Q: The target is a BIG2 domain-containing protein from unclassified Gemmatimonadota.

Target sequence: MTSRISVWLGALIPALVAVGCNPNTTVGLGRATTMLIDPAAVKLSAGDSSKMTVQILDEAGRPLLATAQATSTVPKVASVGPDPSASPDPRITGFRVRALSAGTSYIRITGLGLSDSVKVLVP

Starting nanobody, numbered sequentially along the chain: EVQLVESGGGLVQAGGSLRLSCAASGFTISIFHATWYRQAPGKEREWVAAILPDGRIFYADSVKGRFTISRDNSKNTVYLQMNSLKPEDTAVYYCNVEFFYPDGYYLEYWGQGTQVTVSS

Predicted complex (target, then binder):
């Protein structure tokens, strides 16, 4: 709460929000703690593709209005790009994973200080 | 002083229109991710429309084509234009804004809500 929020001074004035002069506004401070990634692993024949969705959750399990990024560790084996059609929900980031050649790659997913990886096996 | 205040709710007949406002003071709303939520009695709060700092806009399927979210940076205000209103749109509408730091901390503000009642 203190270090980075202190630089954002307007964020800390909220002592009034809970009880004070301005009952009309509630302030909250939170932290992203979890990525939910579906699917957790992918096996695709070369030439096939699969959607992938990512949600970033806070400490209370609430989905945050945040976008994740994804990269492939071995792009010649599997590529990844944005897929807005995977979900209309802005709290869910959609990706399309495409299998290109035999091997293994990992889709590295990052956002809001979190990271995780999804294994992609192309037989 | 930080404030986020919704206004523009009221009673309207089905097929009618309302424009909600979410006015911010004490901070710059355009750098926040803004979402309109609604909550009907006995139901969970649900998102309705969102506008991001980069201008991307999203709508829940139940309101797509009928509601329009917009932002006027000179007035530090986010709007929800609600057209073709239905009785099932009856709810308290809340404005939420979120600012995300790269390391995963975030700041949010909620307004008090504004009641929208759509009569049949």
């Amino acid at each position: 709460m203190t270090s980075r929020i202190s630089v954002w001074l307007g964020a800390l004035i909220p002592a009034l929000v809970a009880v004070g002069c301005n009952p009309n506004t509630t302030v909250g401070l939170g932290r992203a703690t979890t990525m939910l990634i579906d699917p957790a692993a992918v096996k695709l024949s070369a030439g096939d593709s699969s959607k992938m969705t990512v949600q970033i959750l806070d400490e209370a399990g609430r989905p945050l209005l945040a976008t994740a990024q994804a990269t492939s560790t071995v792009p010649k084996v599997a590529s990844v790009g944005p897929d807005p059609s995977a979900s209309p929900d802005p709290r869910i980031t959609g990706f399309r994973v495409r299998a290109l050649s035999a091997g293994t790659s990992y889709i590295r997913i990052t956002g809001l200080g979190l990271s995780d990886s999804v294994k992609v096996l192309v037989p | 002083e930080v404030q986020l205040v919704e206004s523009g709710g009221g009673l309207v007949q089905a097929g009618g229109s309302l424009r909600l406002s979410c006015a911010a003071s004490g901070f710059t709303i355009s750098i926040f991710h803004a979402t309109w939520y609604r909550q009907a009695p006995g139901k969970e709060r649900e998102w309705v429309a969102a506008i991001l700092p980069d201008g991307r806009i999203f709508y829940a399927d139940s309101v797509k084509g009928r509601f329009t979210i917009s932002r006027d940076n000179s007035k530090n205000t986010v709007y929800l234009q609600m057209n073709s209103l239905k009785p099932e749109d009856t709810a308290v509408y809340y404005c939420n804004v979120e600012f995300f730091y790269p390391d995963g901390y975030y700041l949010e503000y909620w307004g008090q809500g504004t009641q929208v009642t759509v009569s049949s």

A: All structures and outcomes here are computed from predicted interfaces, not measured.

Q: Should the binder swap H33Y, in CDR1, make binding worse than in the starting design?

A: Yes, it is predicted to be far worse. His33 rests against target Leu65, whereas the tyrosine variant cannot be placed reliably on the target. The larger ring may be hard to accommodate. The starting design remains the template, the best so far, on which the next swap is made.

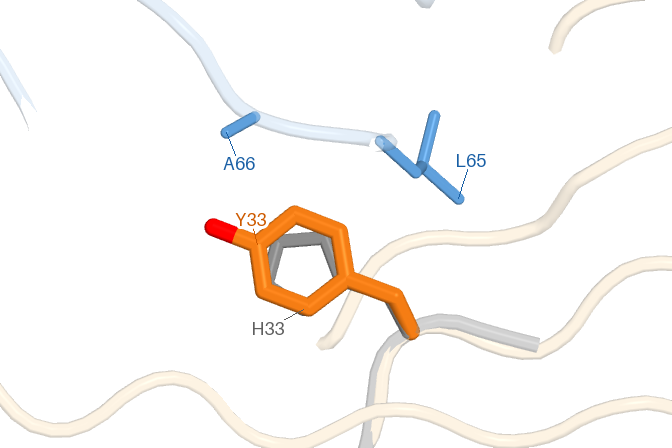
H33Y overlaid on the earlier pose near target Leu65 and Ala66, with the old side chain gray, the new one orange and target residues blue. In every panel, a dashed line is a polar contact in that particular model; the text goes by what most predictions agree on, which may be fewer bonds.

Q: What is the expected outcome of P53S, in CDR2?

A: Likely improved binding, so this becomes the template. Neither proline nor serine keeps steady contact with the target. Serine might let the loop relax, but the contacts do not explain the gain.

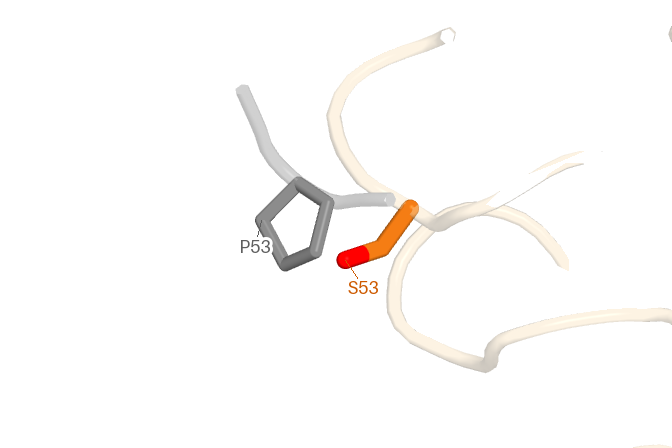
P53S, with no target residue close enough to draw.

Q: In what direction, if any, would Y106D in CDR3 move binding?

A: Sharply downward in the prediction. Tyr106 lies against target Gly30, Arg31, Asp58 and Leu64, with a backbone hydrogen bond to Gly30 and another hydrogen bond to Asp58. The aspartate variant has no dependable placement, probably because it gives up the broad aromatic surface and brings negative charge near Asp58.

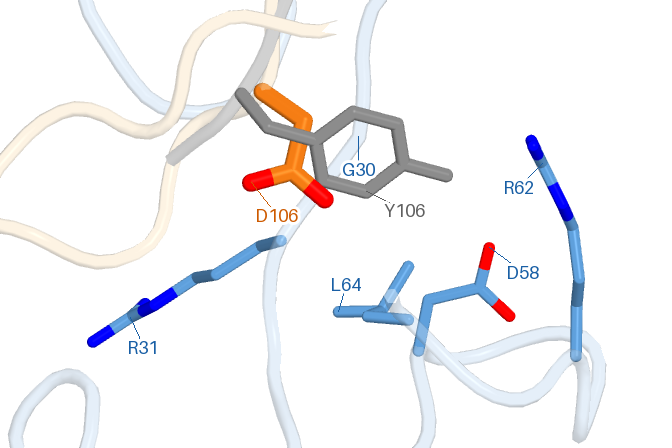
Y106D overlaid on the earlier pose, with target Gly30, Arg31, Asp58, Arg62 and Leu64.

Q: What affinity change is expected for E108S, in CDR3?

A: None to speak of, and the template stands. Serine loses the salt bridge to target Arg62 but keeps the contact and backbone hydrogen bond with Gly28, while binder Trp47 gains contact with target Pro88. The salt bridge appears dispensable.

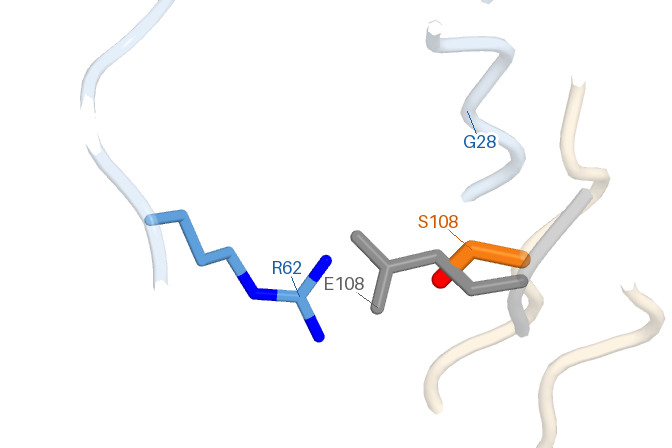
E108S beside target Gly28 and Arg62.

Q: Should Y101W, in CDR3, bind worse than the template?

A: No, it should bind better, and it is carried forward. Tyr101 touches target Leu16, while tryptophan only grazes target Leu112. Binder Glu98 also gains a salt bridge to target Arg91, so the benefit may come indirectly, from how the loop settles.

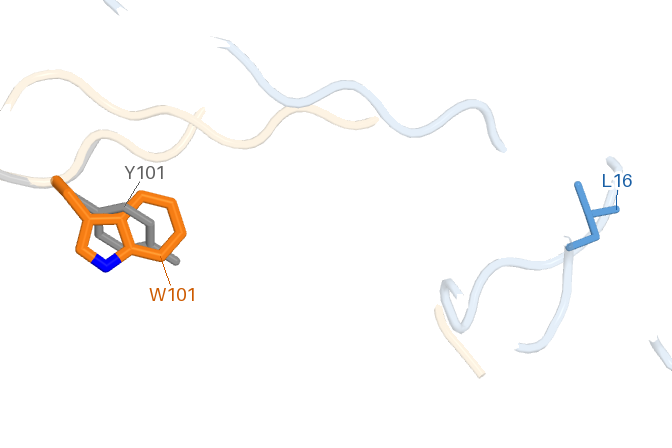
Y101W with target Leu16.

Q: How is Y105M, in CDR3, expected to fare?

A: Likely on a par with the template, which stays. Methionine still lies against target Arg31 but loses tyrosine's hydrogen bond to it, and the salt bridge from binder Glu98 to target Arg91 goes too. Nonpolar contact along the arginine seems sufficient.

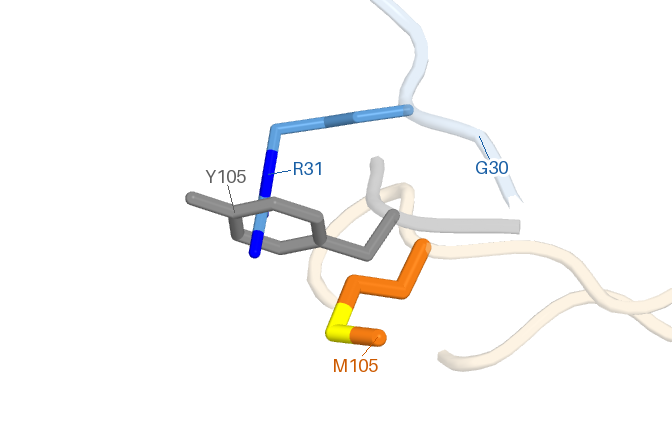
Y105M beside target Gly30 and Arg31.

Q: Which way, if at all, would Y106S move binding?

A: Steeply down, by prediction. Serine hydrogen-bonds to the backbone of target Gly30, but the ring's packing and the bond to target Asp58 are gone. Since a neutral replacement suffers as aspartate does, the missing tyrosine side chain is the likely common cause.

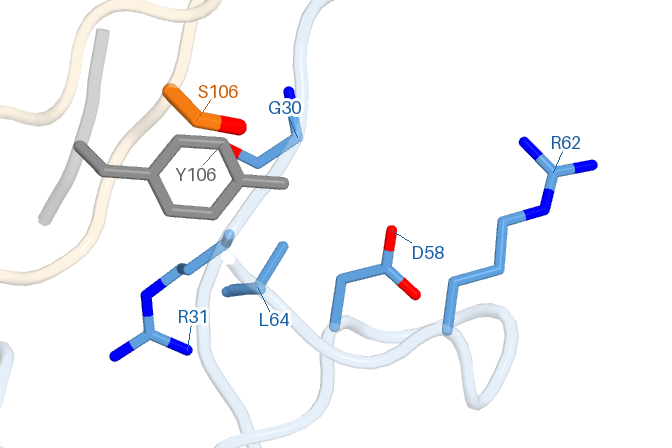
Y106S among target Gly30, Arg31, Asp58, Arg62 and Leu64.

Q: What is the expected affinity change for G104F, in CDR3?

A: A large decrease. Phenylalanine keeps glycine's backbone hydrogen bond to target Ala32, adds one to Leu112, and touches Arg31 and Ala32. However, binder Tyr105 loses its hydrogen bond to target Arg31, and binder Glu98 its salt bridge to target Arg91. The added bulk may distort the loop.

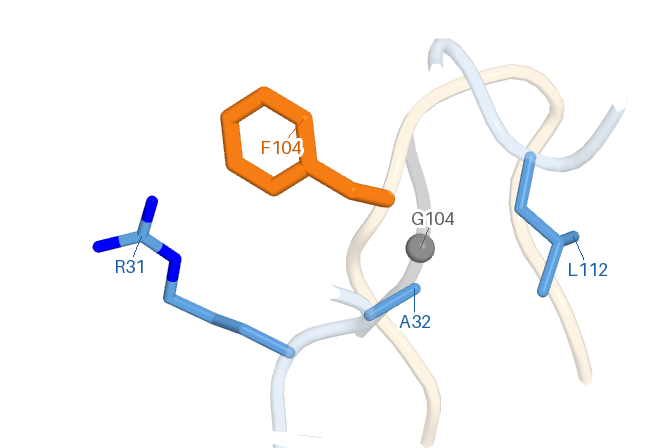
G104F with target Arg31, Ala32 and Leu112.

Q: Should F100N, in CDR3, weaken binding?

A: No, it should be about the same, leaving the template unchanged. Phe100 meets target Leu64, Leu65 and Leu112, while asparagine reaches only Leu112. Binder Thr35 and Glu98 also lose their bonds to target Arg91. Other binder residues may compensate: His33 hydrogen-bonds to the backbone of target Leu65, Trp47 touches Arg91, and Glu98 touches Leu64.

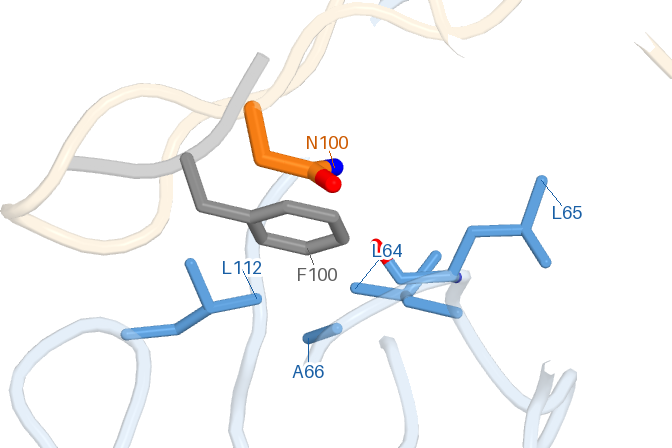
F100N beside target Leu64, Leu65, Ala66 and Leu112.

Q: What outcome is expected for F100W?

A: Likely severely impaired binding. Tryptophan keeps the target leucines and adds Ala66, while binder Glu98 gains contact and a hydrogen bond with target Leu65. Binder Thr35 and Glu98 again let go of target Arg91, but that is tolerated with asparagine, so crowding by the larger ring is a likelier explanation.

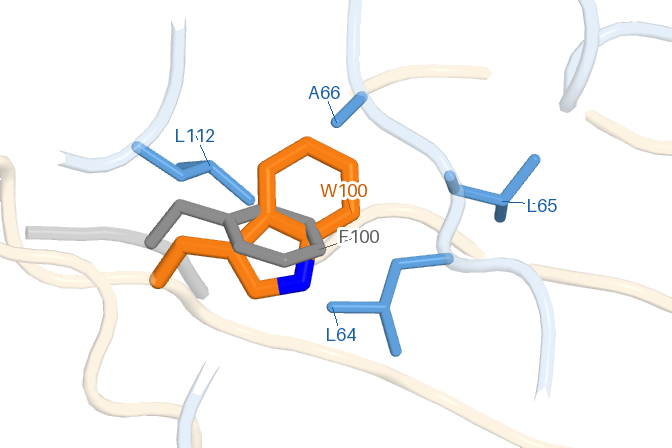
F100W with target Leu64, Leu65, Ala66 and Leu112.

Q: In what direction, if any, would F58T in CDR2 shift binding?

A: Downward, as modelled. Both residues touch target Pro90, so the contacts alone do not explain it. Aromatic rings pair well with proline, and threonine probably covers it less fully.

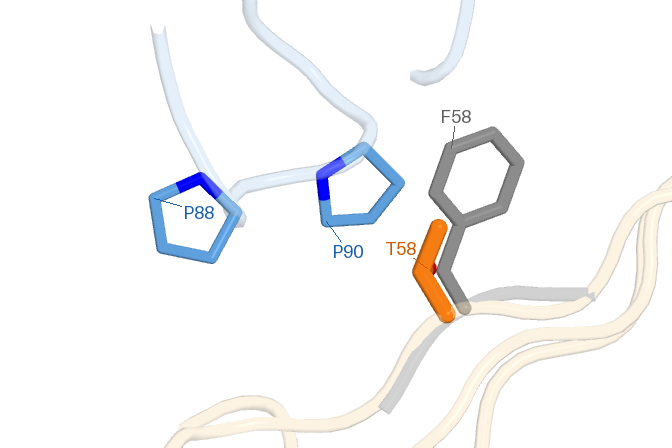
F58T near target Pro88 and Pro90.

Q: What affinity change is expected from S53P, which restores the original residue?

A: A decrease, so serine stays. Neither residue has a lasting target contact, but with proline the salt bridge from binder Glu98 to target Arg91 is lost. This agrees with the earlier step here and suggests an indirect effect.

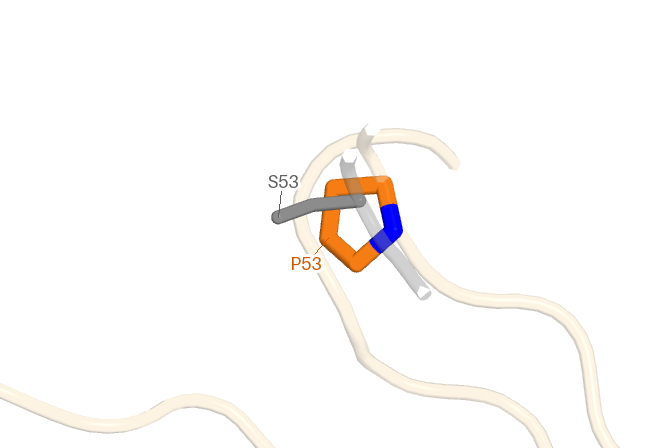
S53P, with no target residue near enough to show.

Q: Should H33M bind worse than the template?

A: Yes, it is predicted to be worse. Methionine touches target Leu65 just as histidine does, leaving the drop unexplained by contacts. The compact ring may simply fit better than a flexible chain.

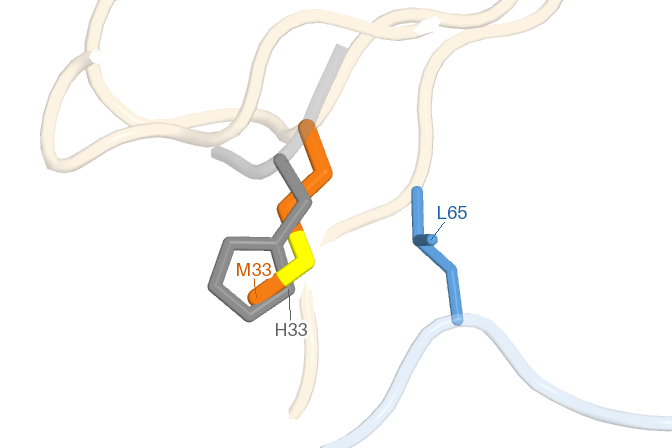
H33M beside target Leu65.

Q: What is expected of H33Y on the present template, which carries P53S and Y101W?

A: Likely impaired binding, though less severely than before. Tyrosine now sits against target Leu65, and binder Phe100 gains contact with target Ala66. But binder Thr35 loses its hydrogen bond to target Arg91, and binder Trp47 parts from target Asp89. The bigger ring may nudge the binder out of position.

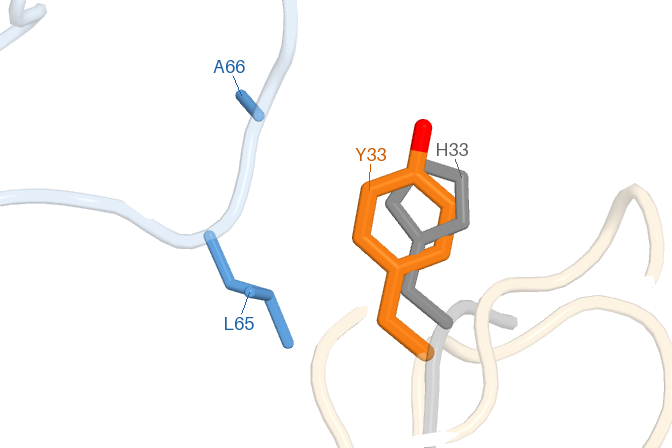
H33Y with target Leu65 and Ala66.

Q: Which way, if any, would T35M in CDR1 move binding?

A: The prediction points down. Methionine trades threonine's hydrogen bond to target Arg91 for contact with that residue and Leu65. Binder Tyr37 and Glu98 lose their bonds to Arg91 as well, suggesting that the longer side chain intrudes on the arginine's space.

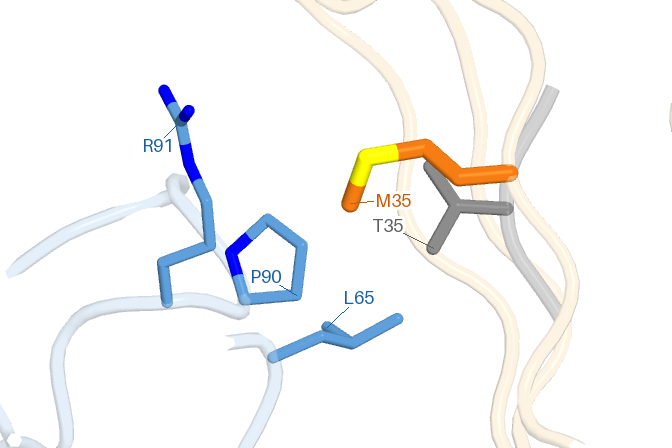
T35M among target Leu65, Pro90 and Arg91.

Q: What is the expected affinity change for G104T?

A: A large decrease. Gly104 makes a backbone hydrogen bond to target Ala32, while the threonine variant finds no trustworthy position on the target. Together with phenylalanine, this suggests that the loop needs glycine's small size or backbone freedom.

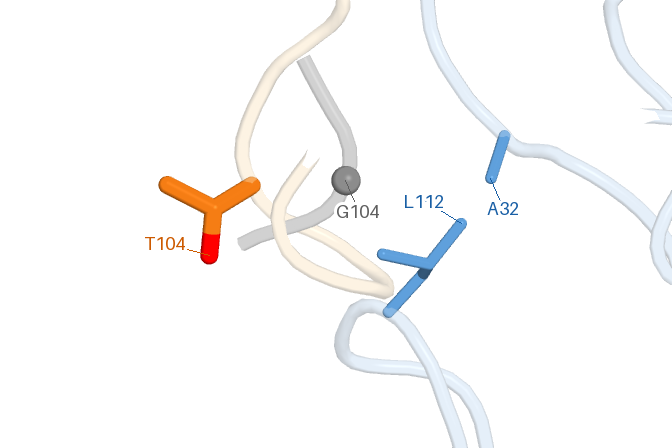
G104T overlaid on the earlier pose, with target Ala32 and Leu112.

Q: Should E98V, in CDR3, bind worse than the template?

A: No, it should bind better, and it becomes the template. Valine gives up the salt bridge to target Arg91 and nestles against Leu65, while binder Tyr106 gains contact with target Leu29. Binder Thr35 and Tyr37 also lose their hydrogen bonds to Arg91. A small hydrophobic group beside the leucine apparently outweighs this polar network, so its loss in earlier steps may not be what hurts them.

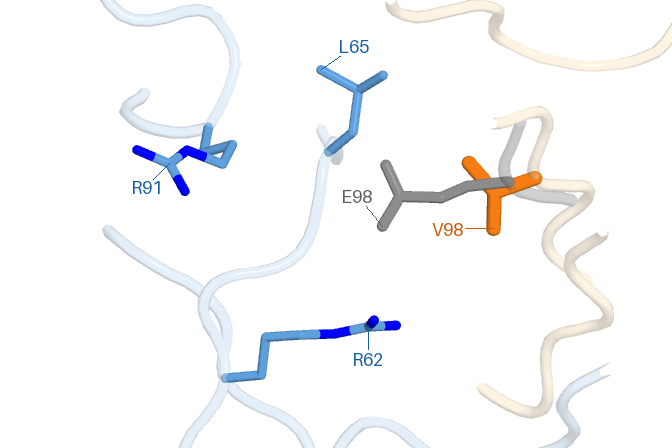
E98V with target Arg62, Leu65 and Arg91.

Q: Which design is best overall?

A: The one combining P53S, Y101W and E98V, which is predicted to bind far better than the start, with a confidently modelled interface.

Its sequence is: EVQLVESGGGLVQAGGSLRLSCAASGFTISIFHATWYRQAPGKEREWVAAILSDGRIFYADSVKGRFTISRDNSKNTVYLQMNSLKPEDTAVYYCNVVFFWPDGYYLEYWGQGTQVTVSS

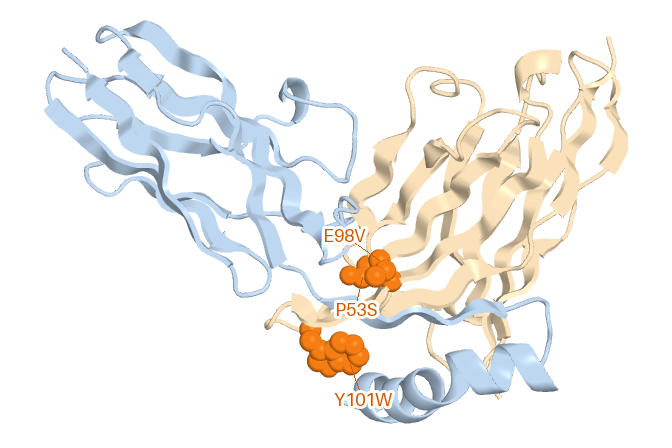
The final complex, with the target pale blue, the binder pale orange and the side chains changed from the start as orange spheres.

Q: What does this target want from a binder?

A: The predictions favor backbone pairing along its strand and the adjoining loops: binder Gln112, Trp110, Glu108, Tyr106 and Gly104 hydrogen-bond to target Asn24, Thr26, Gly28, Gly30 and Ala32, respectively. Within that stretch they favor glycine at binder position 104 and tyrosine at 106, whose ring spans target Leu29, Gly30, Arg31, Asp58 and Leu64.

Around target Leu65, they favor a close fit from binder His33, Val98 and Phe100, although asparagine is tolerated at 100. Target Pro90 suits an aromatic residue at binder position 58, alongside framework Trp47. Binder Ser53 and Trp101 seem to help indirectly, while positions 105 and 108 accept methionine and serine.

The swaps to avoid, by these predictions, are those that add a side chain at 104, shrink 106 or 58, add bulk at 33, 35 or 100, or put methionine at 33 or proline at 53. Salt bridges to target Arg62 and Arg91 appear optional, and extra contacts are no guarantee of better predicted binding.